The target is a DUF736 domain-containing protein.

Target sequence: MANIGTFTADKDGFTGTLRTLTLNVKVKLAPNDKGSSENAPDFRLQAAGHDIGAAWNKTSEAGREYKSVTLDDPSFPAPVYARLIDGEDGTHDLIWSRSKPQAA

Starting minibinder sequence: SSDDDAAIEALVLALLDDTYEAYLALFRKNYPGGSITKAELYNEYRKKSGGGPSSTEEILDKLTEAFFDLMDEYEKKNS

All structures and binding changes here are computed predictions, not laboratory measurements.

Q: Ala22, in the binder's first helix, rests against the target's Ala2 and Ile95. What does the swap A22W do?

A: Predicted binding is reduced, and the starting design remains the parent sequence. The mutant cannot be placed reliably on the target, so its contacts are unknown. Tryptophan's double ring is probably too large for a space that a methyl group occupied.

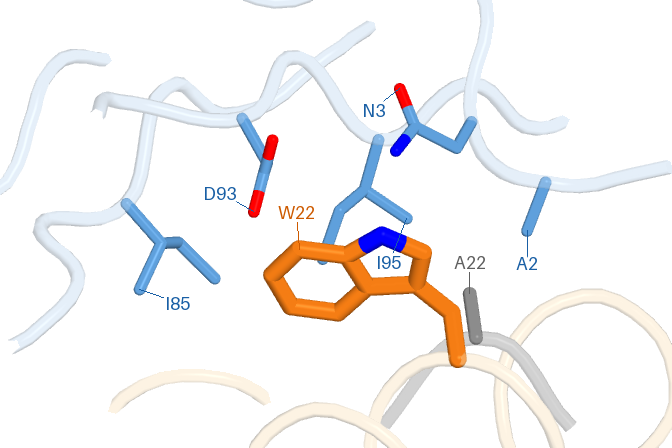
A22W is shown with the old side chain in gray, the new one in orange and target residues, including Ala2 and Ile95, in blue. Here and below, any dashes link polar atoms that lie close in one sampled model; the text goes by what most predictions agree on, which may be fewer bonds.

Q: Leu60, in the binder's third helix, lies against the target's Tyr81, Arg83 and Ser97. How does L60A fare?

A: The modelled interface deteriorates, so leucine stays. Alanine only grazes Arg83, and the hydrogen bond from binder Asp61 to target Tyr66 also disappears. Leucine likely supplies the nonpolar bulk needed to cover the Tyr81 ring and the hydrocarbon stem of Arg83.

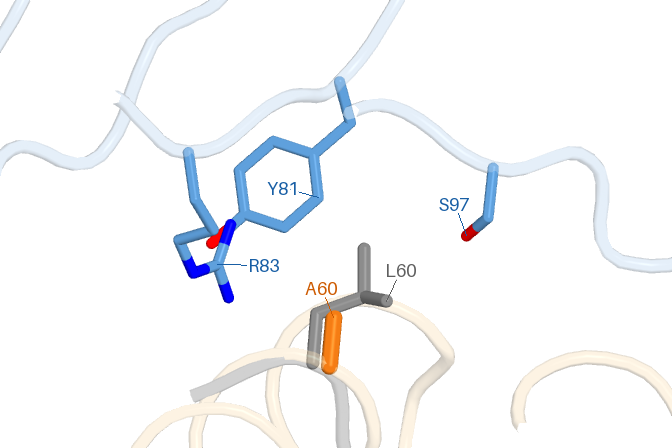
L60A is shown with target Tyr81, Arg83 and Ser97.

Q: Binder Asn30, in the first helix, touches target Glu88 and hydrogen-bonds to its backbone. What follows from N30R?

A: Predicted affinity rises, and this mutant becomes the parent sequence. Arginine still leans on Glu88 but trades the backbone bond for a salt bridge, while binder Leu26 gains contact with target Asp93 and binder Glu65 with target Tyr66. A long, positive side chain plausibly suits this acidic target loop.

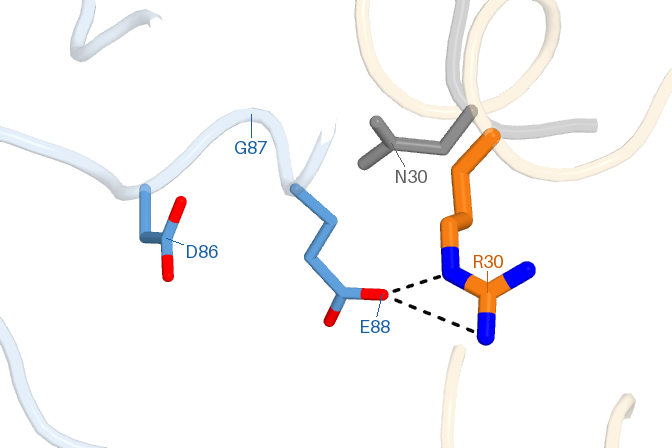
N30R appears beside target Asp86, Gly87 and Glu88.

Q: The methyl group of binder Ala22 meets target Ala2 and Ile95. What happens when A22G removes it?

A: Predicted binding is essentially unchanged, and alanine is retained. Glycine hardly reaches either target residue, which suggests that the methyl contributes little. Taken with the tryptophan mutant, this position seems mainly to need something small.

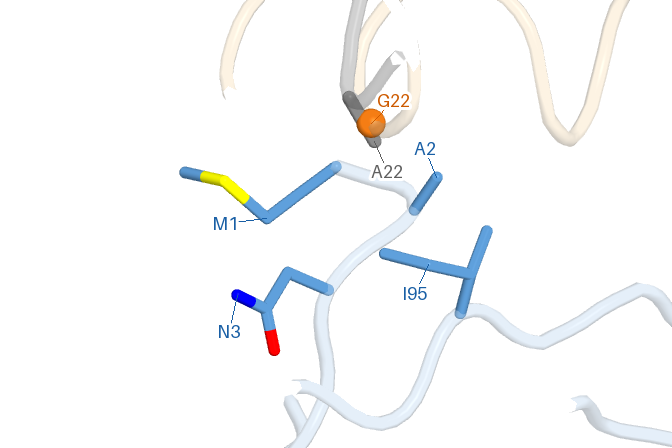
A22G is shown with target Met1, Ala2, Asn3 and Ile95.

Q: Thr64, in the binder's third helix, sits against target Tyr66 and Ile85. What is the effect of T64Y?

A: Predicted affinity falls sharply, and the swap is dropped. No dependable bound arrangement emerges for this mutant. A likely explanation is that compact threonine fits where the helix lies close to the target's strands, whereas an aromatic ring is hard to accommodate.

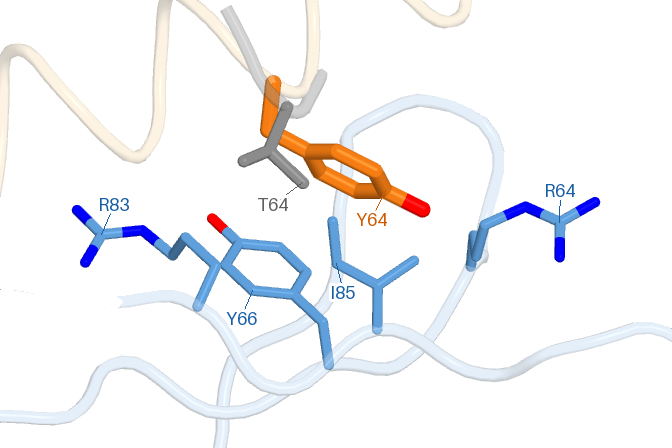
T64Y is shown among target Arg64, Tyr66, Arg83 and Ile85.

Q: Binder Glu57, in the third helix, contacts target Tyr81, and its backbone hydrogen-bonds to target Arg83. What does E57D change?

A: Predicted affinity holds about level, so the parent sequence stands. Aspartate keeps the backbone bond, gives up Tyr81 and forms a salt bridge with Arg83. The loss and gain may offset each other, leaving either acid acceptable.

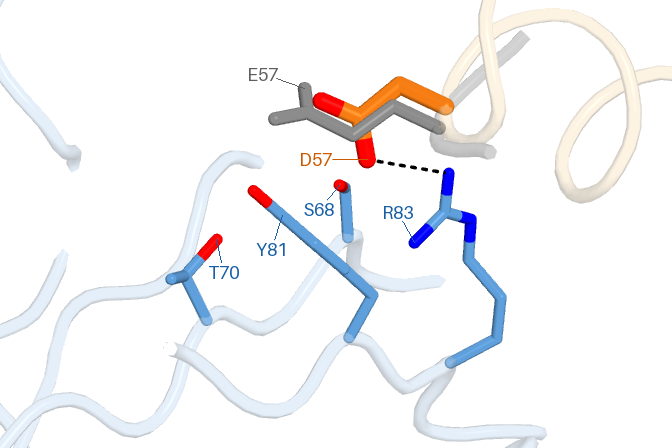
E57D appears with nearby target residues, including Tyr81 and Arg83.

Q: Asp18, in the binder's first helix, hydrogen-bonds to target Ser97. How does D18N compare?

A: The modelled interface is about as good as before, and the swap is not kept. Asparagine preserves the bond and nestles against Ser97, while binder Leu15 picks up target Arg98. A neutral amide can apparently serve this hydrogen bond as well as a carboxylate.

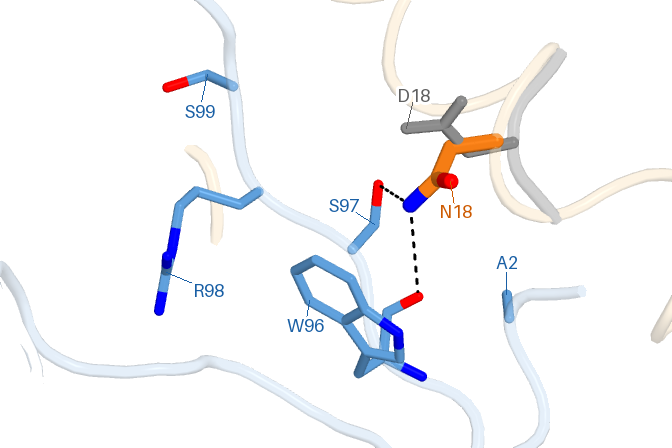
D18N is shown near target Trp96, Ser97, Arg98 and Ser99.

Q: Leu15, also in the binder's first helix, only brushes target Ser97 and Ser99. What comes of L15H?

A: This swap is predicted to boost binding greatly, and it joins N30R in the parent sequence. Histidine hydrogen-bonds to Ser97 and lies against target Lys100, which now also forms a salt bridge with binder Asp18. A ring offering both polar atoms and a flat surface probably matches this polar stretch better than leucine does.

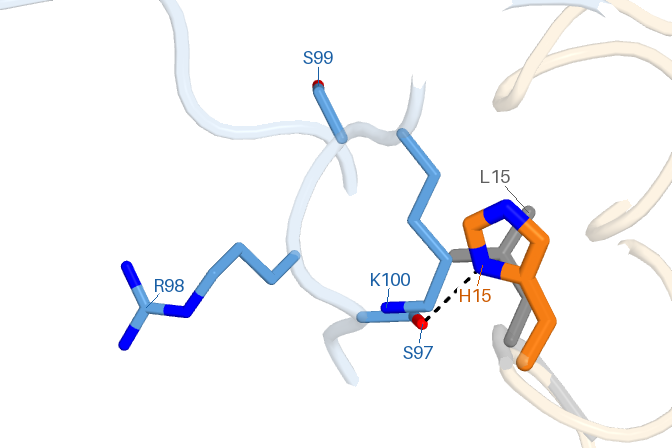
L15H is shown alongside target Ser97, Arg98, Ser99 and Lys100.

Q: Binder His15 now bonds to target Ser97 and touches target Lys100. What happens with another polar residue, in H15N?

A: Predicted affinity is much lower, so histidine stays. Asparagine still hydrogen-bonds to Ser97 but loses Lys100. The salt bridge from binder Asp18 to Lys100 goes too, as does the contact of binder Thr64 with target Ile85. The Ser97 bond alone thus seems insufficient, and the ring's size and shape may matter.

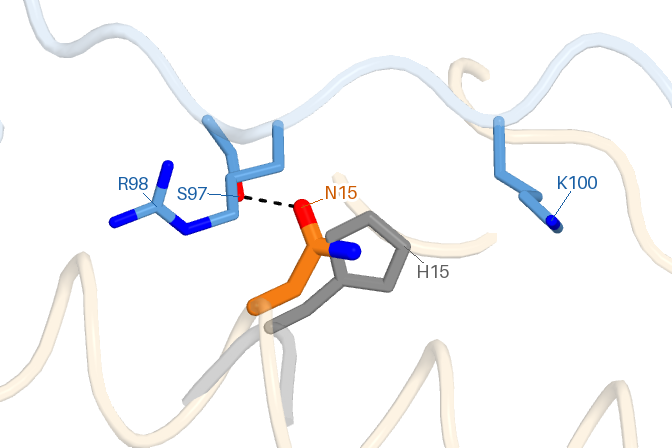
H15N appears with target Ser97, Arg98 and Lys100.

Q: Ser55, in a binder loop, makes only glancing contact with target Gln102. What does S55R do?

A: Predicted binding is reduced, and serine is kept. Arginine finds no lasting partner. Binder Leu11, Ala14 and His15 lose their packing against target Lys100, with Leu11 and His15 settling on neighbouring target residues. These changes lie away from the swap and do not clearly explain the result.

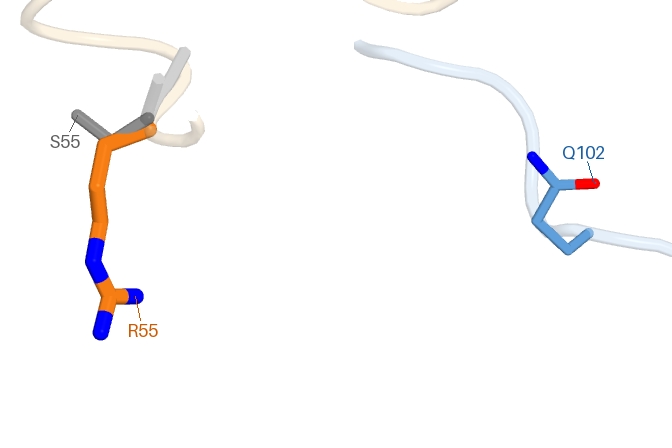
S55R is shown with target Gln102.

Q: With His15 present, binder Asp18 hydrogen-bonds to target Ser97 and the backbone of target Arg98, and pairs with the charge of target Lys100. How does D18N fare in this setting?

A: There is no appreciable change in predicted binding, and aspartate remains. Asparagine holds both hydrogen bonds without the salt bridge, while His15 shifts from Lys100 to target Ser97, Arg98 and Ser99. The bridge therefore looks dispensable and is unlikely to account for histidine's benefit.

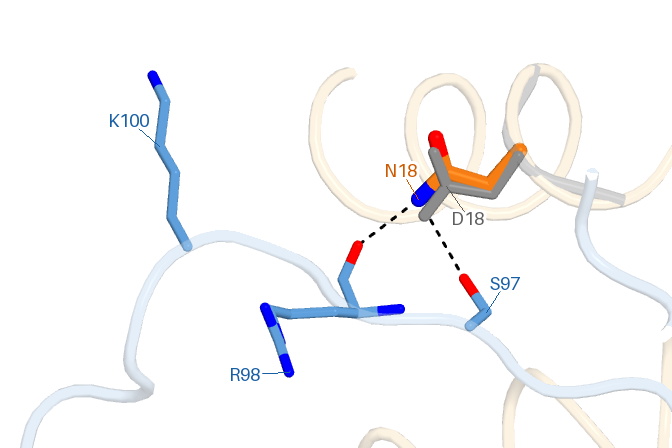
D18N is shown beside target Ser97, Arg98 and Lys100.

Q: Ser79, the binder's C-terminal residue, has no persistent contact with the target. What is the result of S79Q?

A: Predicted affinity stays about the same, and the parent sequence is kept. Glutamine finds no regular partner either, so this exchange of polar residues probably lies outside the interface.

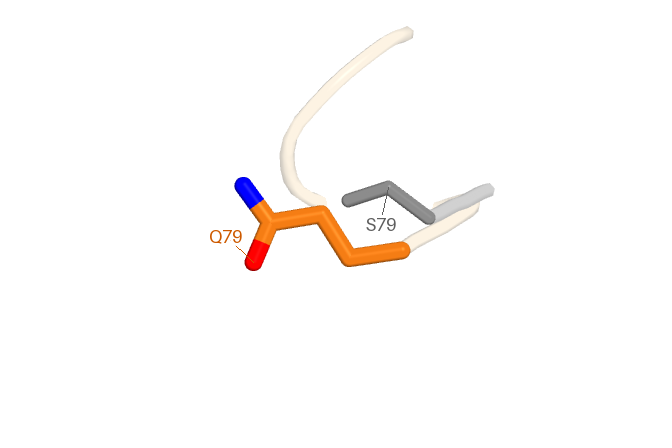
S79Q is shown with no target residue near enough to draw.

Q: Binder Glu65, in the third helix, touches target Ser60 and sits near the like charge of target Glu61. What follows from E65P?

A: The swap is predicted to diminish binding and is discarded. Proline keeps the Ser60 contact and removes the charge repulsion, while the binder's first helix loses its packing against target Lys100. Because proline lacks the backbone amide hydrogen that a helix relies on, distortion may outweigh any electrostatic relief.

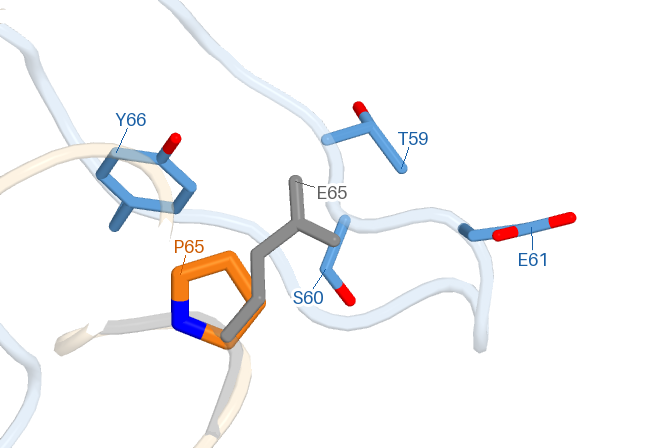
E65P appears with target Thr59, Ser60, Glu61 and Tyr66.

Q: Binder Glu57 leans on target Tyr81 and bonds through its backbone to target Arg83. What happens when E57R reverses its charge?

A: Predicted affinity falls, so glutamate stays. Arginine keeps both interactions, which leaves the direct contacts unable to explain the drop. Since aspartate is tolerated here, a reasonable inference is that positive charge is unwelcome beside Arg83.

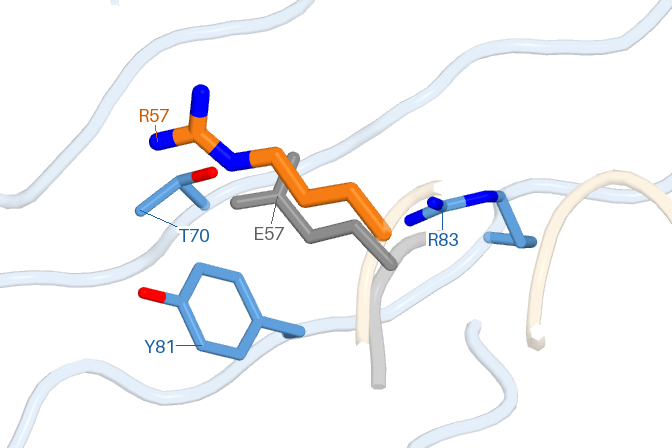
E57R is shown with target Thr70, Tyr81 and Arg83.

Q: Glu75, late in the binder's third helix, forms a salt bridge with target Arg64. What is the effect of E75L?

A: Predicted binding is effectively unchanged, and the swap is not carried forward. Leucine makes no stable contact, but binder Asp72 also pairs with Arg64 and may make the lost bridge redundant. The first helix again loses its packing against target Lys100, so that shift alone is a poor explanation for the S55R and E65P outcomes.

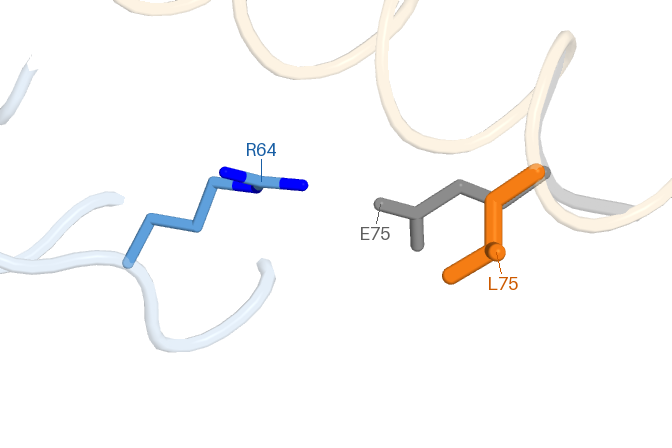
E75L is shown with target Arg64.

Q: Binder Thr64 still rests on target Tyr66 and Ile85. How does T64Y fare now that the parent sequence carries His15?

A: The modelled interface deteriorates severely, and threonine is retained. This time tyrosine can be placed against Tyr66 and Ile85. However, binder Leu26 loses Ile85 as binder Tyr23 gains it, and binder His15 and Asp18 both let go of target Lys100. Both tyrosine mutants fit the idea that bulk here upsets the seating of the whole binder.

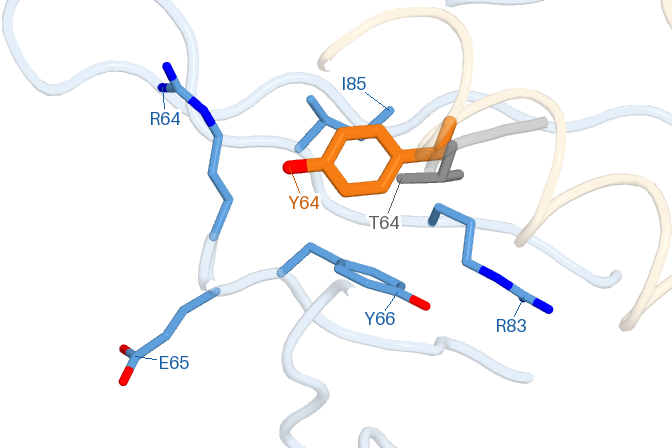
T64Y appears amid target Arg64, Glu65, Tyr66, Arg83 and Ile85.

Q: Ile8, early in the binder's first helix, has no consistent partner on the target. What does I8V do?

A: Predicted affinity is about the same, and isoleucine stays. Valine also makes no sustained contact, although binder Thr56 gains a hydrogen bond to target Ser99. Trimming one carbon away from the binding surface presumably matters little.

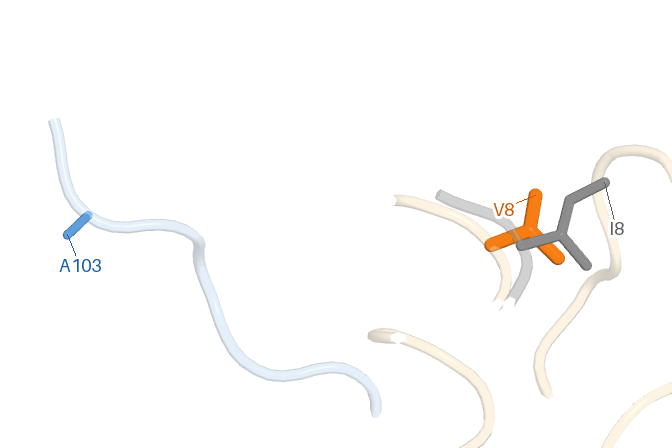
I8V is shown with target Ala103.

The best design carries N30R and L15H. Its predicted binding is greatly improved over the start, and its interface is modelled with confidence.

Final sequence: SSDDDAAIEALVLAHLDDTYEAYLALFRKRYPGGSITKAELYNEYRKKSGGGPSSTEEILDKLTEAFFDLMDEYEKKNS

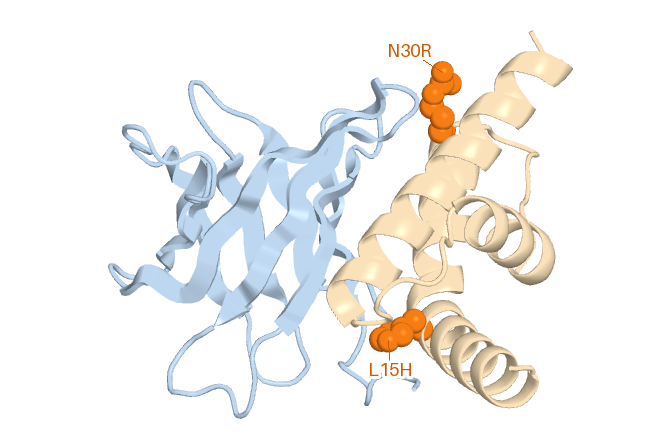
The final complex is shown with the target in pale blue, the binder in pale orange and the changed binder side chains, His15 and Arg30, as orange spheres.

The predictions favor a binder that lays two helices across the target's strands and meets the flanking loops with polar groups. On the binder's first helix, they favor histidine at position 15, facing target Ser97 and Lys100, and arginine at 30, facing target Glu88. Binder position 18 accepts aspartate or asparagine for hydrogen bonding, and 22 should stay small. On the third helix, they favor leucine's bulk at 60 against target Tyr81 and Arg83, compact threonine at 64 against target Tyr66 and Ile85, and an acid at 57.

Other modelled contacts are untested by swaps. Binder Leu26 and Phe68 cover the nonpolar surface around target Ile85, and binder Lys29 pairs with target Asp89 and Asp93. Binder Asp61 meets target Lys58 and Arg83, while binder Asp72 meets target Arg64.

In the binder, the predictions argue against large aromatic rings at 22 or 64, alanine at 60, leucine or asparagine at 15, arginine at 55 or 57, and proline within the helix at 65.